# Changing an antibody Fv against 4a-hydroxytetrahydrobiopterin dehydratase

The target is 4a-hydroxytetrahydrobiopterin dehydratase from Acidobacteriota: MTWIEKDNALEREIRTPDFLSAFNLVSRLVAPAEALNHHPDVAFGWGYVRIRLTTHDAGGLTDKDRTLAARIDEAIKPFAG

The starting Fv, numbered sequentially along each chain: VH: DVQLQESGPSLVKPSQTLSLTCSVTGDFIGFILRSWIRKFPGNRLEYMGYVLVIFFPEYNPSLKSRISITRDTSKNQYYLDLNSVTTEDTATYYCANANGSYWGQGTLVTVSA VL: DIVLTQSPATLSVTPGNSVSLSCRASQSVSLFLHWYQQKSHESPRLLIKAASQRESGIPSRFSGSGSGTDFTLSINSVETEDFGMYFCQQLFTDHYTFGGGTKLEIK

Backbone model:
Amino acid sequence: MTWIEKDNALEREIRTPDFLSAFNLVSRLVAPAEALNHHPDVAFGWGYVRIRLTTHDAGGLTDKDRTLAARIDEAIKPFAG
Amino acid sequence: DVQLQESGPSLVKPSQTLSLTCSVTGDFIGFILRSWIRKFPGNRLEYMGYVLVIFFPEYNPSLKSRISITRDTSKNQYYLDLNSVTTEDTATYYCANANGSYWGQGTLVTVSA
Amino acid sequence: DIVLTQSPATLSVTPGNSVSLSCRASQSVSLFLHWYQQKSHESPRLLIKAASQRESGIPSRFSGSGSGTDFTLSINSVETEDFGMYFCQQLFTDHYTFGGGTKLEIK
Repeated sequence: MTWIEKDNALEREIRTPDFLSAFNLVSRLVAPAEALNHHPDVAFGWGYVRIRLTTHDAGGLTDKDRTLAARIDEAIKPFAG
Repeated sequence: DVQLQESGPSLVKPSQTLSLTCSVTGDFIGFILRSWIRKFPGNRLEYMGYVLVIFFPEYNPSLKSRISITRDTSKNQYYLDLNSVTTEDTATYYCANANGSYWGQGTLVTVSA
Repeated sequence: DIVLTQSPATLSVTPGNSVSLSCRASQSVSLFLHWYQQKSHESPRLLIKAASQRESGIPSRFSGSGSGTDFTLSINSVETEDFGMYFCQQLFTDHYTFGGGTKLEIK
């Protein structure tokens, strides 16, 4: 499971067992985002989390997006089995 | 504006449990990662842990066997329990949000026989 | 644990001069480094987040730079109110750690 570069953004989808698992995965994104002061767009529902990283005021990808993507990968490792 | 205030005993005996409360005003405690940090004599800071949703606390590995951080959203408070304290746990304890932007005033806890 | 080594331990400066404080990490922390100021009898105050982002309300004489393992806090034209302790903190892992601090004192 890796990030896909699409439409000037990095996107990743993770499958989860249920809605509670999806919510718990999303909650693990909060600390990395706050620490970098850079925040993903996130959609989640029963069985999935979709994460999108872009720098809106730059109109596309920046090093912050890649930096946050790498940190997110470490934070969600237990879920990306 | 957001304010955090620590409360609890200033003196705890060895082997007892240190219990502290952080009262938060100006913010709902469920919106932000809530943390505890302590400062030892000699100016060394130690991050103790944070709580995110009820089910996923993250603790400093060196404290993991004896620390608990919990919340009561009806009181807008969160808590630190540190079991089996020794004199090495003497420190000023701070509550803070995890990104470091808001801190309580700190409370000195001395562990002494 | 990621160890942050701050240097010098003590820095004496005459107000009006500029200084740089160093924080070196034992492994890369990318941009996940904050700087704090703590004056006597006060709580820590966040100065710089994410290596270089000055926190709202912090005077422009404070700036941060670096990435990876080597980070610098610069204070241009130190004022008397700036004396105190300065700490770096890494947030790269879920086990956050602090540096040992640099004491900025009047020369």

Nothing here is measured at the bench; every structure and outcome is a computational prediction.

## Round 1: heavy-chain N99Y

Heavy-chain N99Y appears to impair predicted binding. In the starting design, this CDR-H3 asparagine hydrogen bonds to target E34. With tyrosine, the complex cannot be modelled reliably. My guess is that a bulky ring cannot stand in for a short amide next to that carboxylate. The starting design remains the parent sequence.

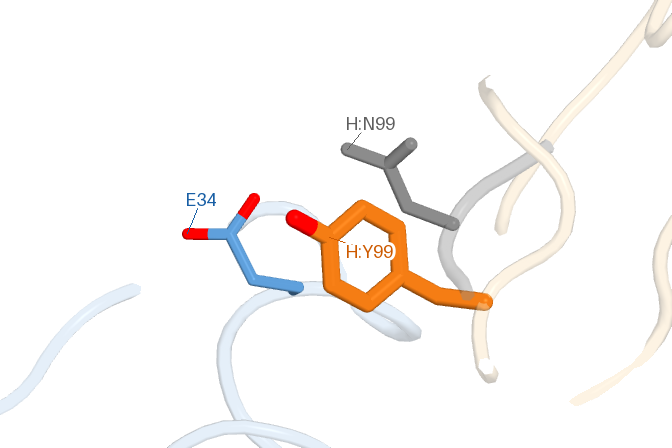
Heavy-chain N99Y beside target E34, with the old side chain in gray, the new one in orange and the target in blue. In every panel, a dashed line is a polar contact in that particular model; the text follows the consensus of the predictions, so the two can differ.

## Round 2: heavy-chain L52P and F56Q, light-chain S30I and K49Q

In this variant, predicted recognition is poorer than in the parent sequence. Beforehand, heavy-chain L52 rests against target S27, heavy-chain F56 against target N24 and R28, and light-chain K49 against target N37, while light-chain S30 grazes target T67. The variant has no dependable binding pose. Losing two hydrophobic CDR-H2 side chains could be responsible, but the four changes cannot be separated. None is kept.

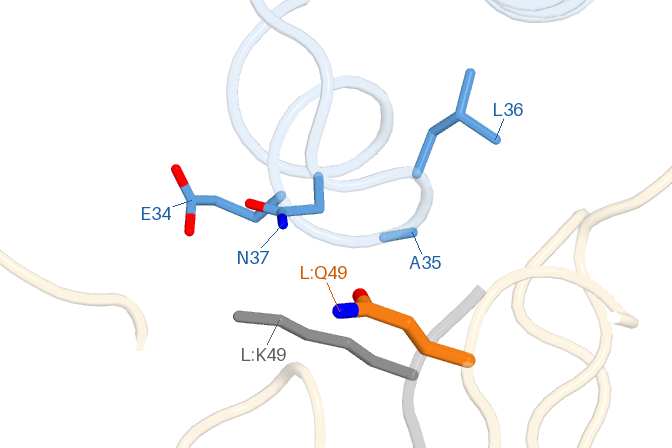
Light-chain K49Q with target E34, A35, L36 and N37.

## Round 3: light-chain S30Y

Should light-chain S30Y be made, recognition is predicted to improve. The CDR-L1 serine hardly reaches target T67, whereas tyrosine lies against target A70, whose small side chain plausibly leaves room for a ring on the helix surface.

Nearby, light-chain L31 picks up target T67, light-chain F32 picks up target P32, and light-chain L91 gains a backbone hydrogen bond to target R71. Light-chain K49 loses its contact with target N37. S30Y joins the parent sequence.

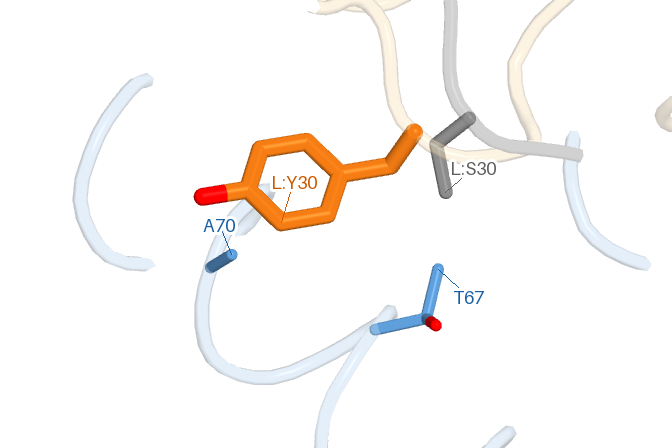
Light-chain S30Y with target T67 and A70.

## Round 4: heavy-chain F55Y, light-chain F92I

Carrying heavy-chain F55Y and light-chain F92I, the Fv is expected to bind far more weakly than the parent sequence. Heavy-chain F55 normally meets target F23. Light-chain F92, in CDR-L3, spreads across target A70, R71 and E74, with a backbone hydrogen bond to that arginine. The variant cannot be placed with confidence. I suspect isoleucine fails to cover what the flat ring covers, although F55Y may contribute. Both are dropped.

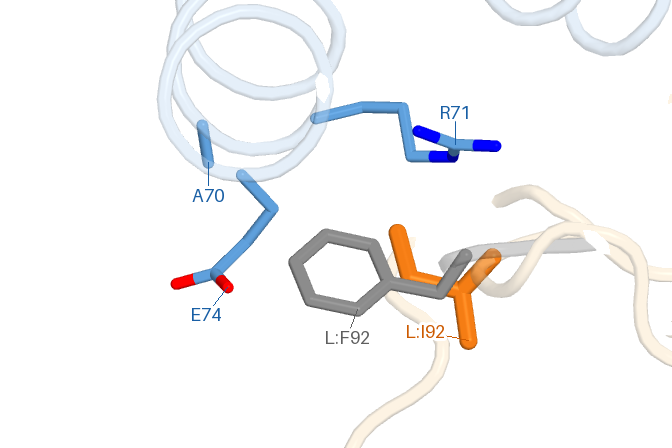
Light-chain F92I with target A70, R71 and E74.

## Round 5: light-chain T93P

Light-chain T93P appears to weaken modelled binding. This CDR-L3 threonine makes a backbone hydrogen bond to target R71 and leans on target E74. Proline only brushes the arginine, possibly because its ring restricts the shape of the loop. Light-chain K49 regains target N37, but that does not compensate, and T93 stays.

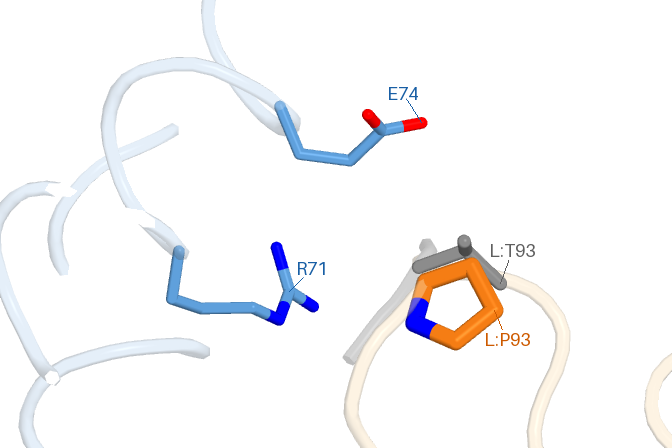
Light-chain T93P with target R71 and E74.

## Round 6: heavy-chain I54N

In the heavy-chain I54N variant, predicted recognition is improved over the parent sequence. Neither residue keeps a consistent hold on the target from this CDR-H2 position, so the contacts do not explain the gain. Asparagine often suits turns better than isoleucine does, though that is speculation here. The change is carried forward.

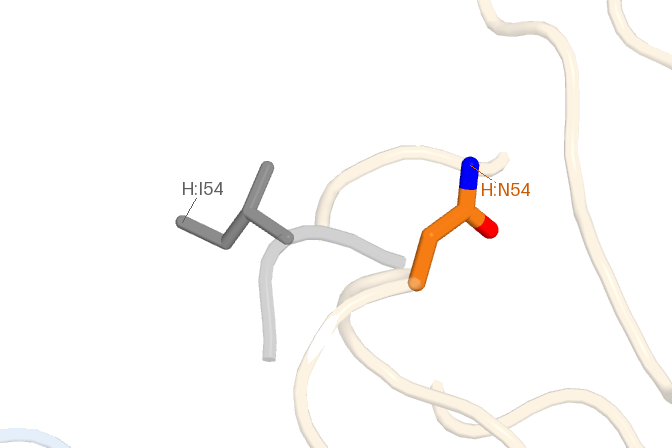
Heavy-chain I54N, with the old binder laid onto the new pose and no target residue near enough to draw.

## Round 7: light-chain D94K

Should light-chain D94K be made, recognition is predicted to deteriorate sharply. The CDR-L3 aspartate forms a salt bridge with target R71. Lysine gives that up and puts a positive charge close to target R28. Trading attraction for repulsion near these arginines is the likely cause, and the parent sequence keeps D94.

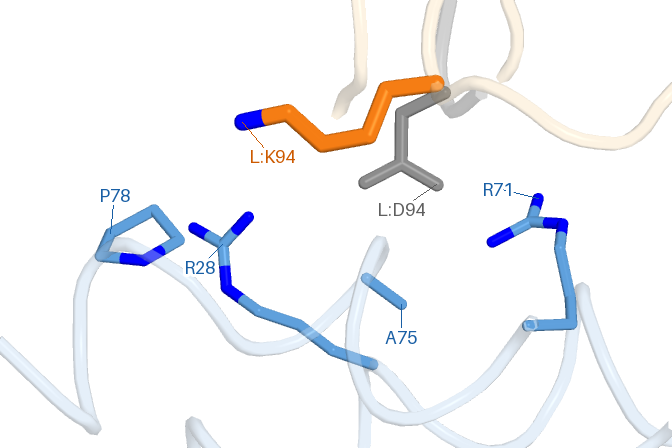
Light-chain D94K with target R28, R71, A75 and P78.

## Round 8: light-chain Y30L, F32L, A50T and F92N

With these four changes, the Fv is predicted to be a far weaker binder than the parent sequence. Among the residues replaced, light-chain Y30 covers target A70, and light-chain F32 nestles among target P32, A35, L36, T67 and R71. Light-chain A50 meets target L36, and light-chain F92 spans target A70, R71 and E74.

No trustworthy pose emerges afterwards. Removing three aromatic rings probably strips away much of the packing, but no single change can be blamed. All are discarded.

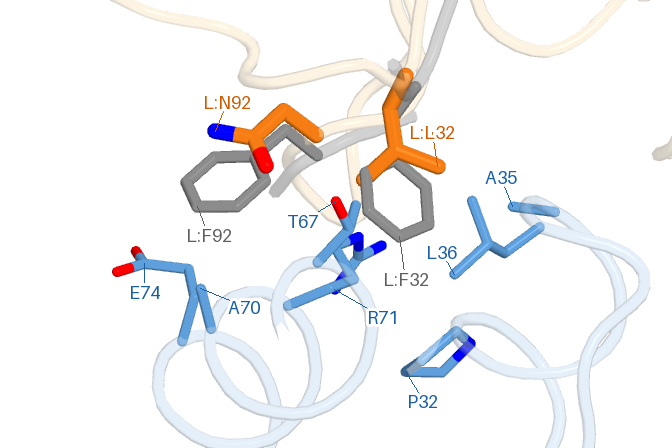
Light-chain F32L and F92N with target P32, A35, L36, T67, A70, R71 and E74.

## Round 9: light-chain L91Y

Light-chain L91Y appears to impair predicted binding severely. The CDR-L3 leucine sits against target A35 and makes a backbone hydrogen bond to target R71. With tyrosine, the placement of the Fv becomes uncertain. A reasonable inference is that the longer, rigid side chain does not fit this space. L91 is retained.

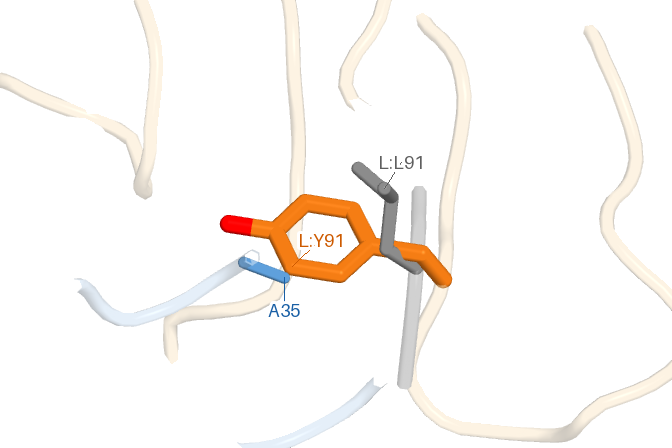
Light-chain L91Y with target A35.

## Round 10: heavy-chain L52I, light-chain T93A

In this double variant, computed recognition is much poorer than in the parent sequence. Heavy-chain L52, which by now contacts target V30, shifts to target S27 as isoleucine. Light-chain A93 only skims target R71 and E74, losing the threonine's backbone hydrogen bond and packing. That resembles T93P and hints at a disturbed CDR-L3, but L52I could matter as much. Neither is kept.

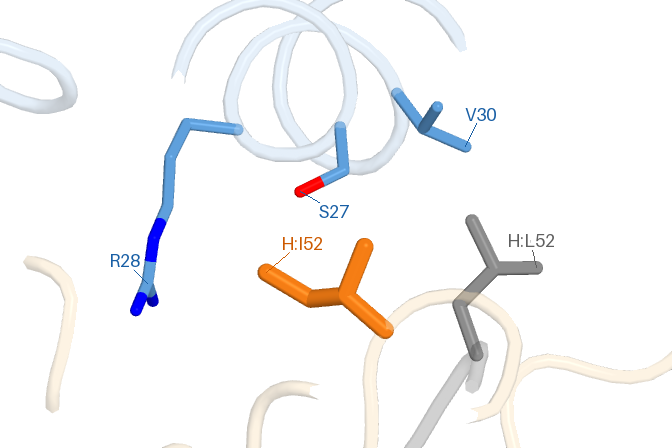
Heavy-chain L52I with target S27, R28 and V30.

## Round 11: heavy-chain Y50L, light-chain F32Y

Should heavy-chain Y50L and light-chain F32Y be made, recognition is expected to improve. Heavy-chain position 50 makes only glancing contact with target A31 either way. Light-chain Y32 keeps the ring's packing against target P32, A35, L36, T67 and R71, and adds a hydrogen bond to the backbone of target P32. That looks like the useful part, although it is not tested alone.

Elsewhere, heavy-chain E58 gains packing against target R28, and light-chain Y96 hydrogen bonds to target R71. Light-chain T93 loosens from target E74, and light-chain D94 loses its salt bridge to target R71. Both changes enter the parent sequence.

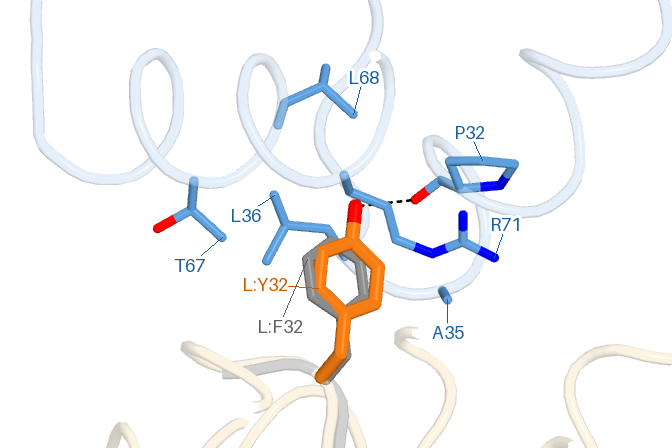
Light-chain F32Y with target P32, A35, L36, T67, L68 and R71.

## Round 12: light-chain K49F

Carrying light-chain K49F, the Fv is predicted to bind about as well as the parent sequence. This framework lysine currently hydrogen bonds to the backbone of target E34 and rests on target A35. Phenylalanine just grazes target A35 and N37. Light-chain H34 also loses target A35, and light-chain Q53 loses its hydrogen bond to the backbone of target L36. The contacts do not show why these losses cost so little. The change is not adopted.

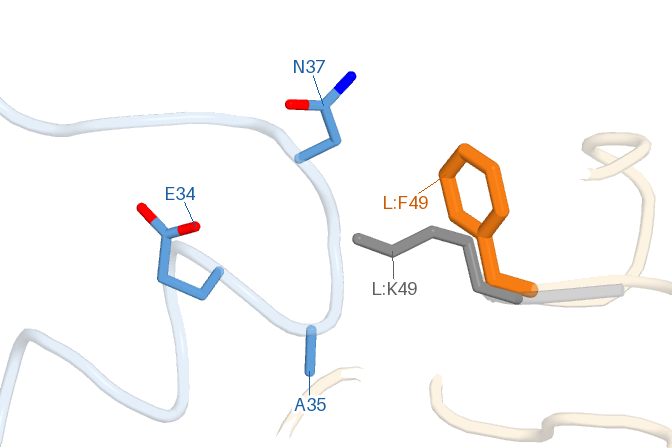
Light-chain K49F with target E34, A35 and N37.

## Round 13: heavy-chain L33F

Heavy-chain L33F appears to reduce predicted binding. Both side chains reach target V30 and A31 from CDR-H1, but with phenylalanine present, heavy-chain L52 loses target V30. The larger ring may crowd its neighbour without finding a new partner of its own. Leucine stays.

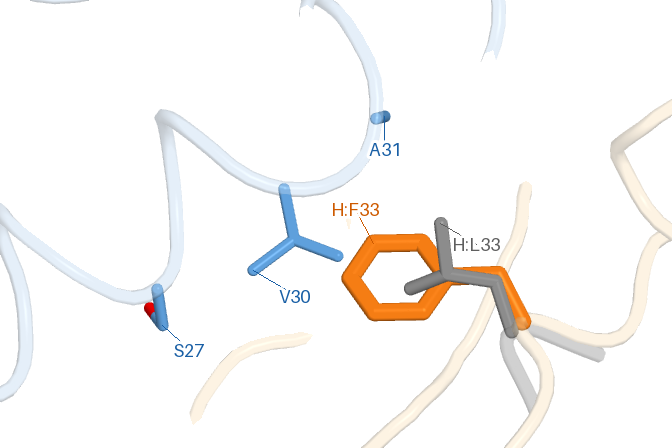
Heavy-chain L33F with target S27, V30 and A31.

## Round 14: heavy-chain I29S, light-chain K49F

In this variant, predicted recognition is roughly equal to that of the parent sequence. Heavy-chain position 29 has no lasting target contact as either residue. Light-chain F49 trades the lysine's contacts with target E34 and A35 for packing against target N37, and light-chain Q53 again loses its bond to the backbone of target L36. Both changes seem tolerated, but the parent sequence is unchanged.

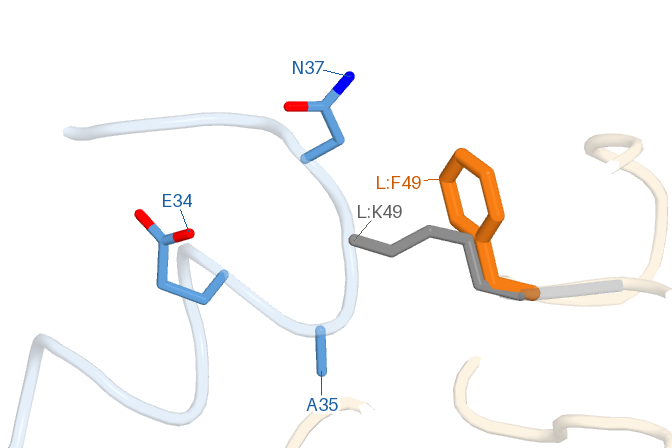
Light-chain K49F alongside target E34, A35 and N37.

## Round 15: heavy-chain L33Q, light-chain Y32A, K49S and T93S

Should these four changes be made, modelled recognition will deteriorate greatly. Heavy-chain L33Q puts a polar group where leucine meets target V30 and A31. Light-chain Y32A removes the ring lodged between target P32, L36 and R71. Light-chain K49S shortens the side chain by target E34 and A35, while light-chain T93S alters a marginal contact with target E74.

There is no reliable pose to inspect. Y32A and L33Q are my main suspects, but neither is isolated. The set is rejected.

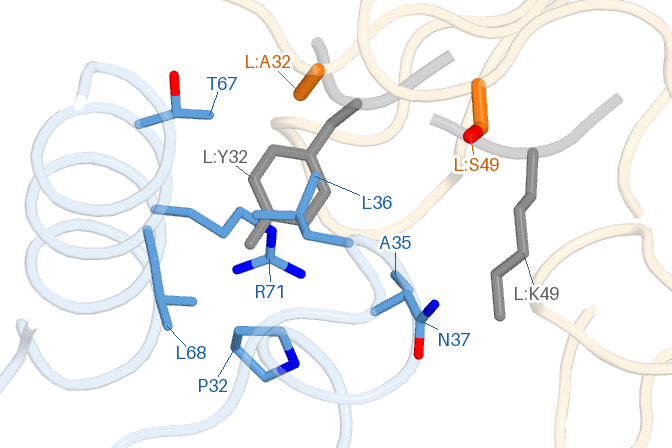
Light-chain Y32A and K49S with target P32, A35, L36, N37, T67, L68 and R71.

## Round 16: heavy-chain L50Y and F55G, light-chain K49F and Q53E

Carrying these four changes, the Fv is predicted to be a stronger binder than the parent sequence. In CDR-L2, light-chain E53 swaps a hydrogen bond to the backbone of target L36 for a salt bridge with target K64. Light-chain F49 leaves target E34 and A35 for target N37.

In CDR-H2, the restored heavy-chain Y50 settles against target A31. Heavy-chain position 55 has no stable contact before or after, but glycine may let the loop rearrange. Heavy-chain V53 gains target S27 and V30, and heavy-chain N54 gains target F23. Meanwhile, heavy-chain L52 releases target V30, and heavy-chain F56 releases target L20 and F23.

Since K49F alone is about neutral, the salt bridge and the loop shift are plausible contributors, though their shares are unknown. All four changes are kept.

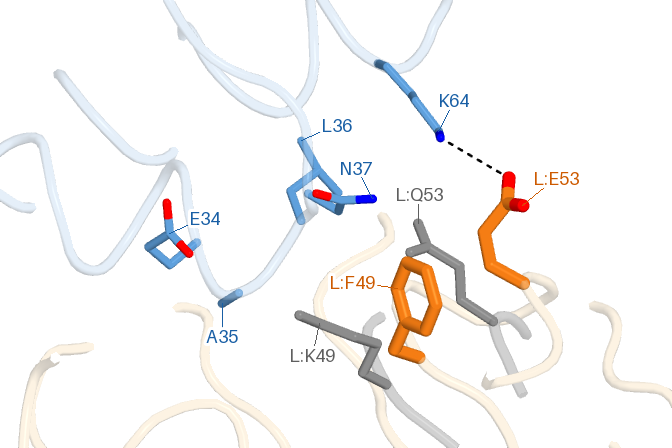
Light-chain K49F and Q53E with target E34, A35, L36, N37 and K64.

## Round 17: light-chain L91A

Light-chain L91A appears to impair computed binding. Alanine preserves the backbone hydrogen bond to target R71 but no longer reaches target A35. Together with L91Y, this suggests a size preference: alanine is too short, tyrosine is too bulky, and leucine fits. The change is dropped.

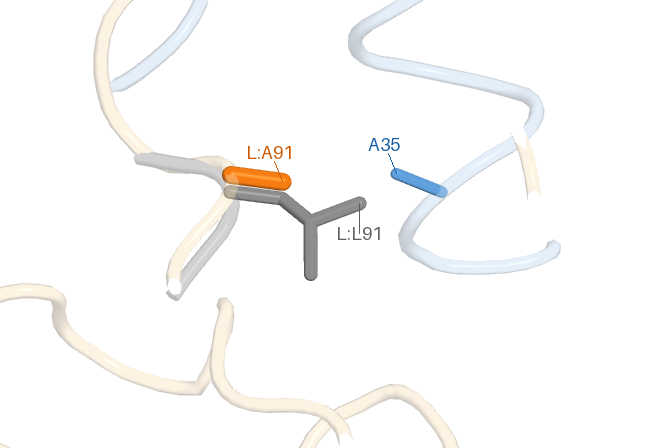
Light-chain L91A with target A35.

## The final design and what the target wants

The best design overall comes from round 16: VH: DVQLQESGPSLVKPSQTLSLTCSVTGDFIGFILRSWIRKFPGNRLEYMGYVLVNGFPEYNPSLKSRISITRDTSKNQYYLDLNSVTTEDTATYYCANANGSYWGQGTLVTVSA VL: DIVLTQSPATLSVTPGNSVSLSCRASQSVYLYLHWYQQKSHESPRLLIFAASERESGIPSRFSGSGSGTDFTLSINSVETEDFGMYFCQQLFTDHYTFGGGTKLEIK

It differs from the start by heavy-chain I54N and F55G and light-chain S30Y, F32Y, K49F and Q53E. Its predicted binding is far better than the starting design's, and its interface is modelled with confidence.

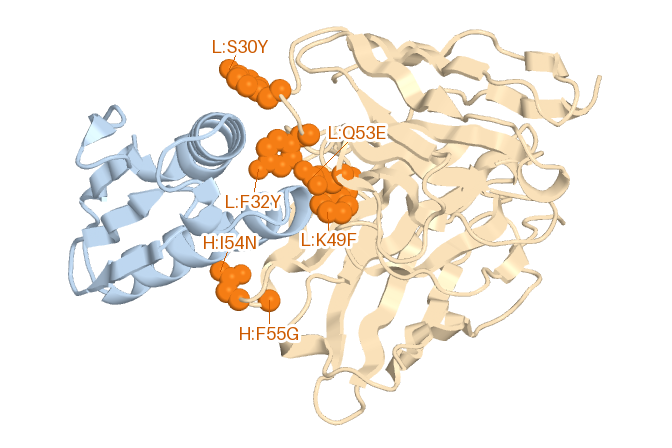
The final complex, with the target in pale blue, the binder in pale orange and the side chains that differ from the start as orange spheres.

The predictions favor a cluster of light-chain aromatics on the target's helices. Light-chain Y30 covers target T67 and A70, and light-chain F92 covers target A70, R71 and E74. Light-chain Y32 bridges two helices while hydrogen bonding to the backbone of target P32. Medium-sized aliphatic side chains are preferred at light-chain L91, against target A35, and at heavy-chain L33, against target V30 and A31.

They also favor acidic partners for the target's basic residues. In the final model, light-chain D94 pairs with target R28 and R71, heavy-chain E58 with target R28, and light-chain E53 with target K64. Heavy-chain Y50 and V53 add packing along target S27, V30 and A31, and the polar heavy-chain N54 now hydrogen bonds to target N24. Light-chain position 49 accepts either lysine or phenylalanine.

The single changes argue against a positive charge at light-chain 94, proline at light-chain 93, alanine or tyrosine at light-chain 91, and large rings at heavy-chain 33 or 99. Removing the light-chain aromatics also looks costly in the predictions, although that evidence comes only from rounds that combine several changes.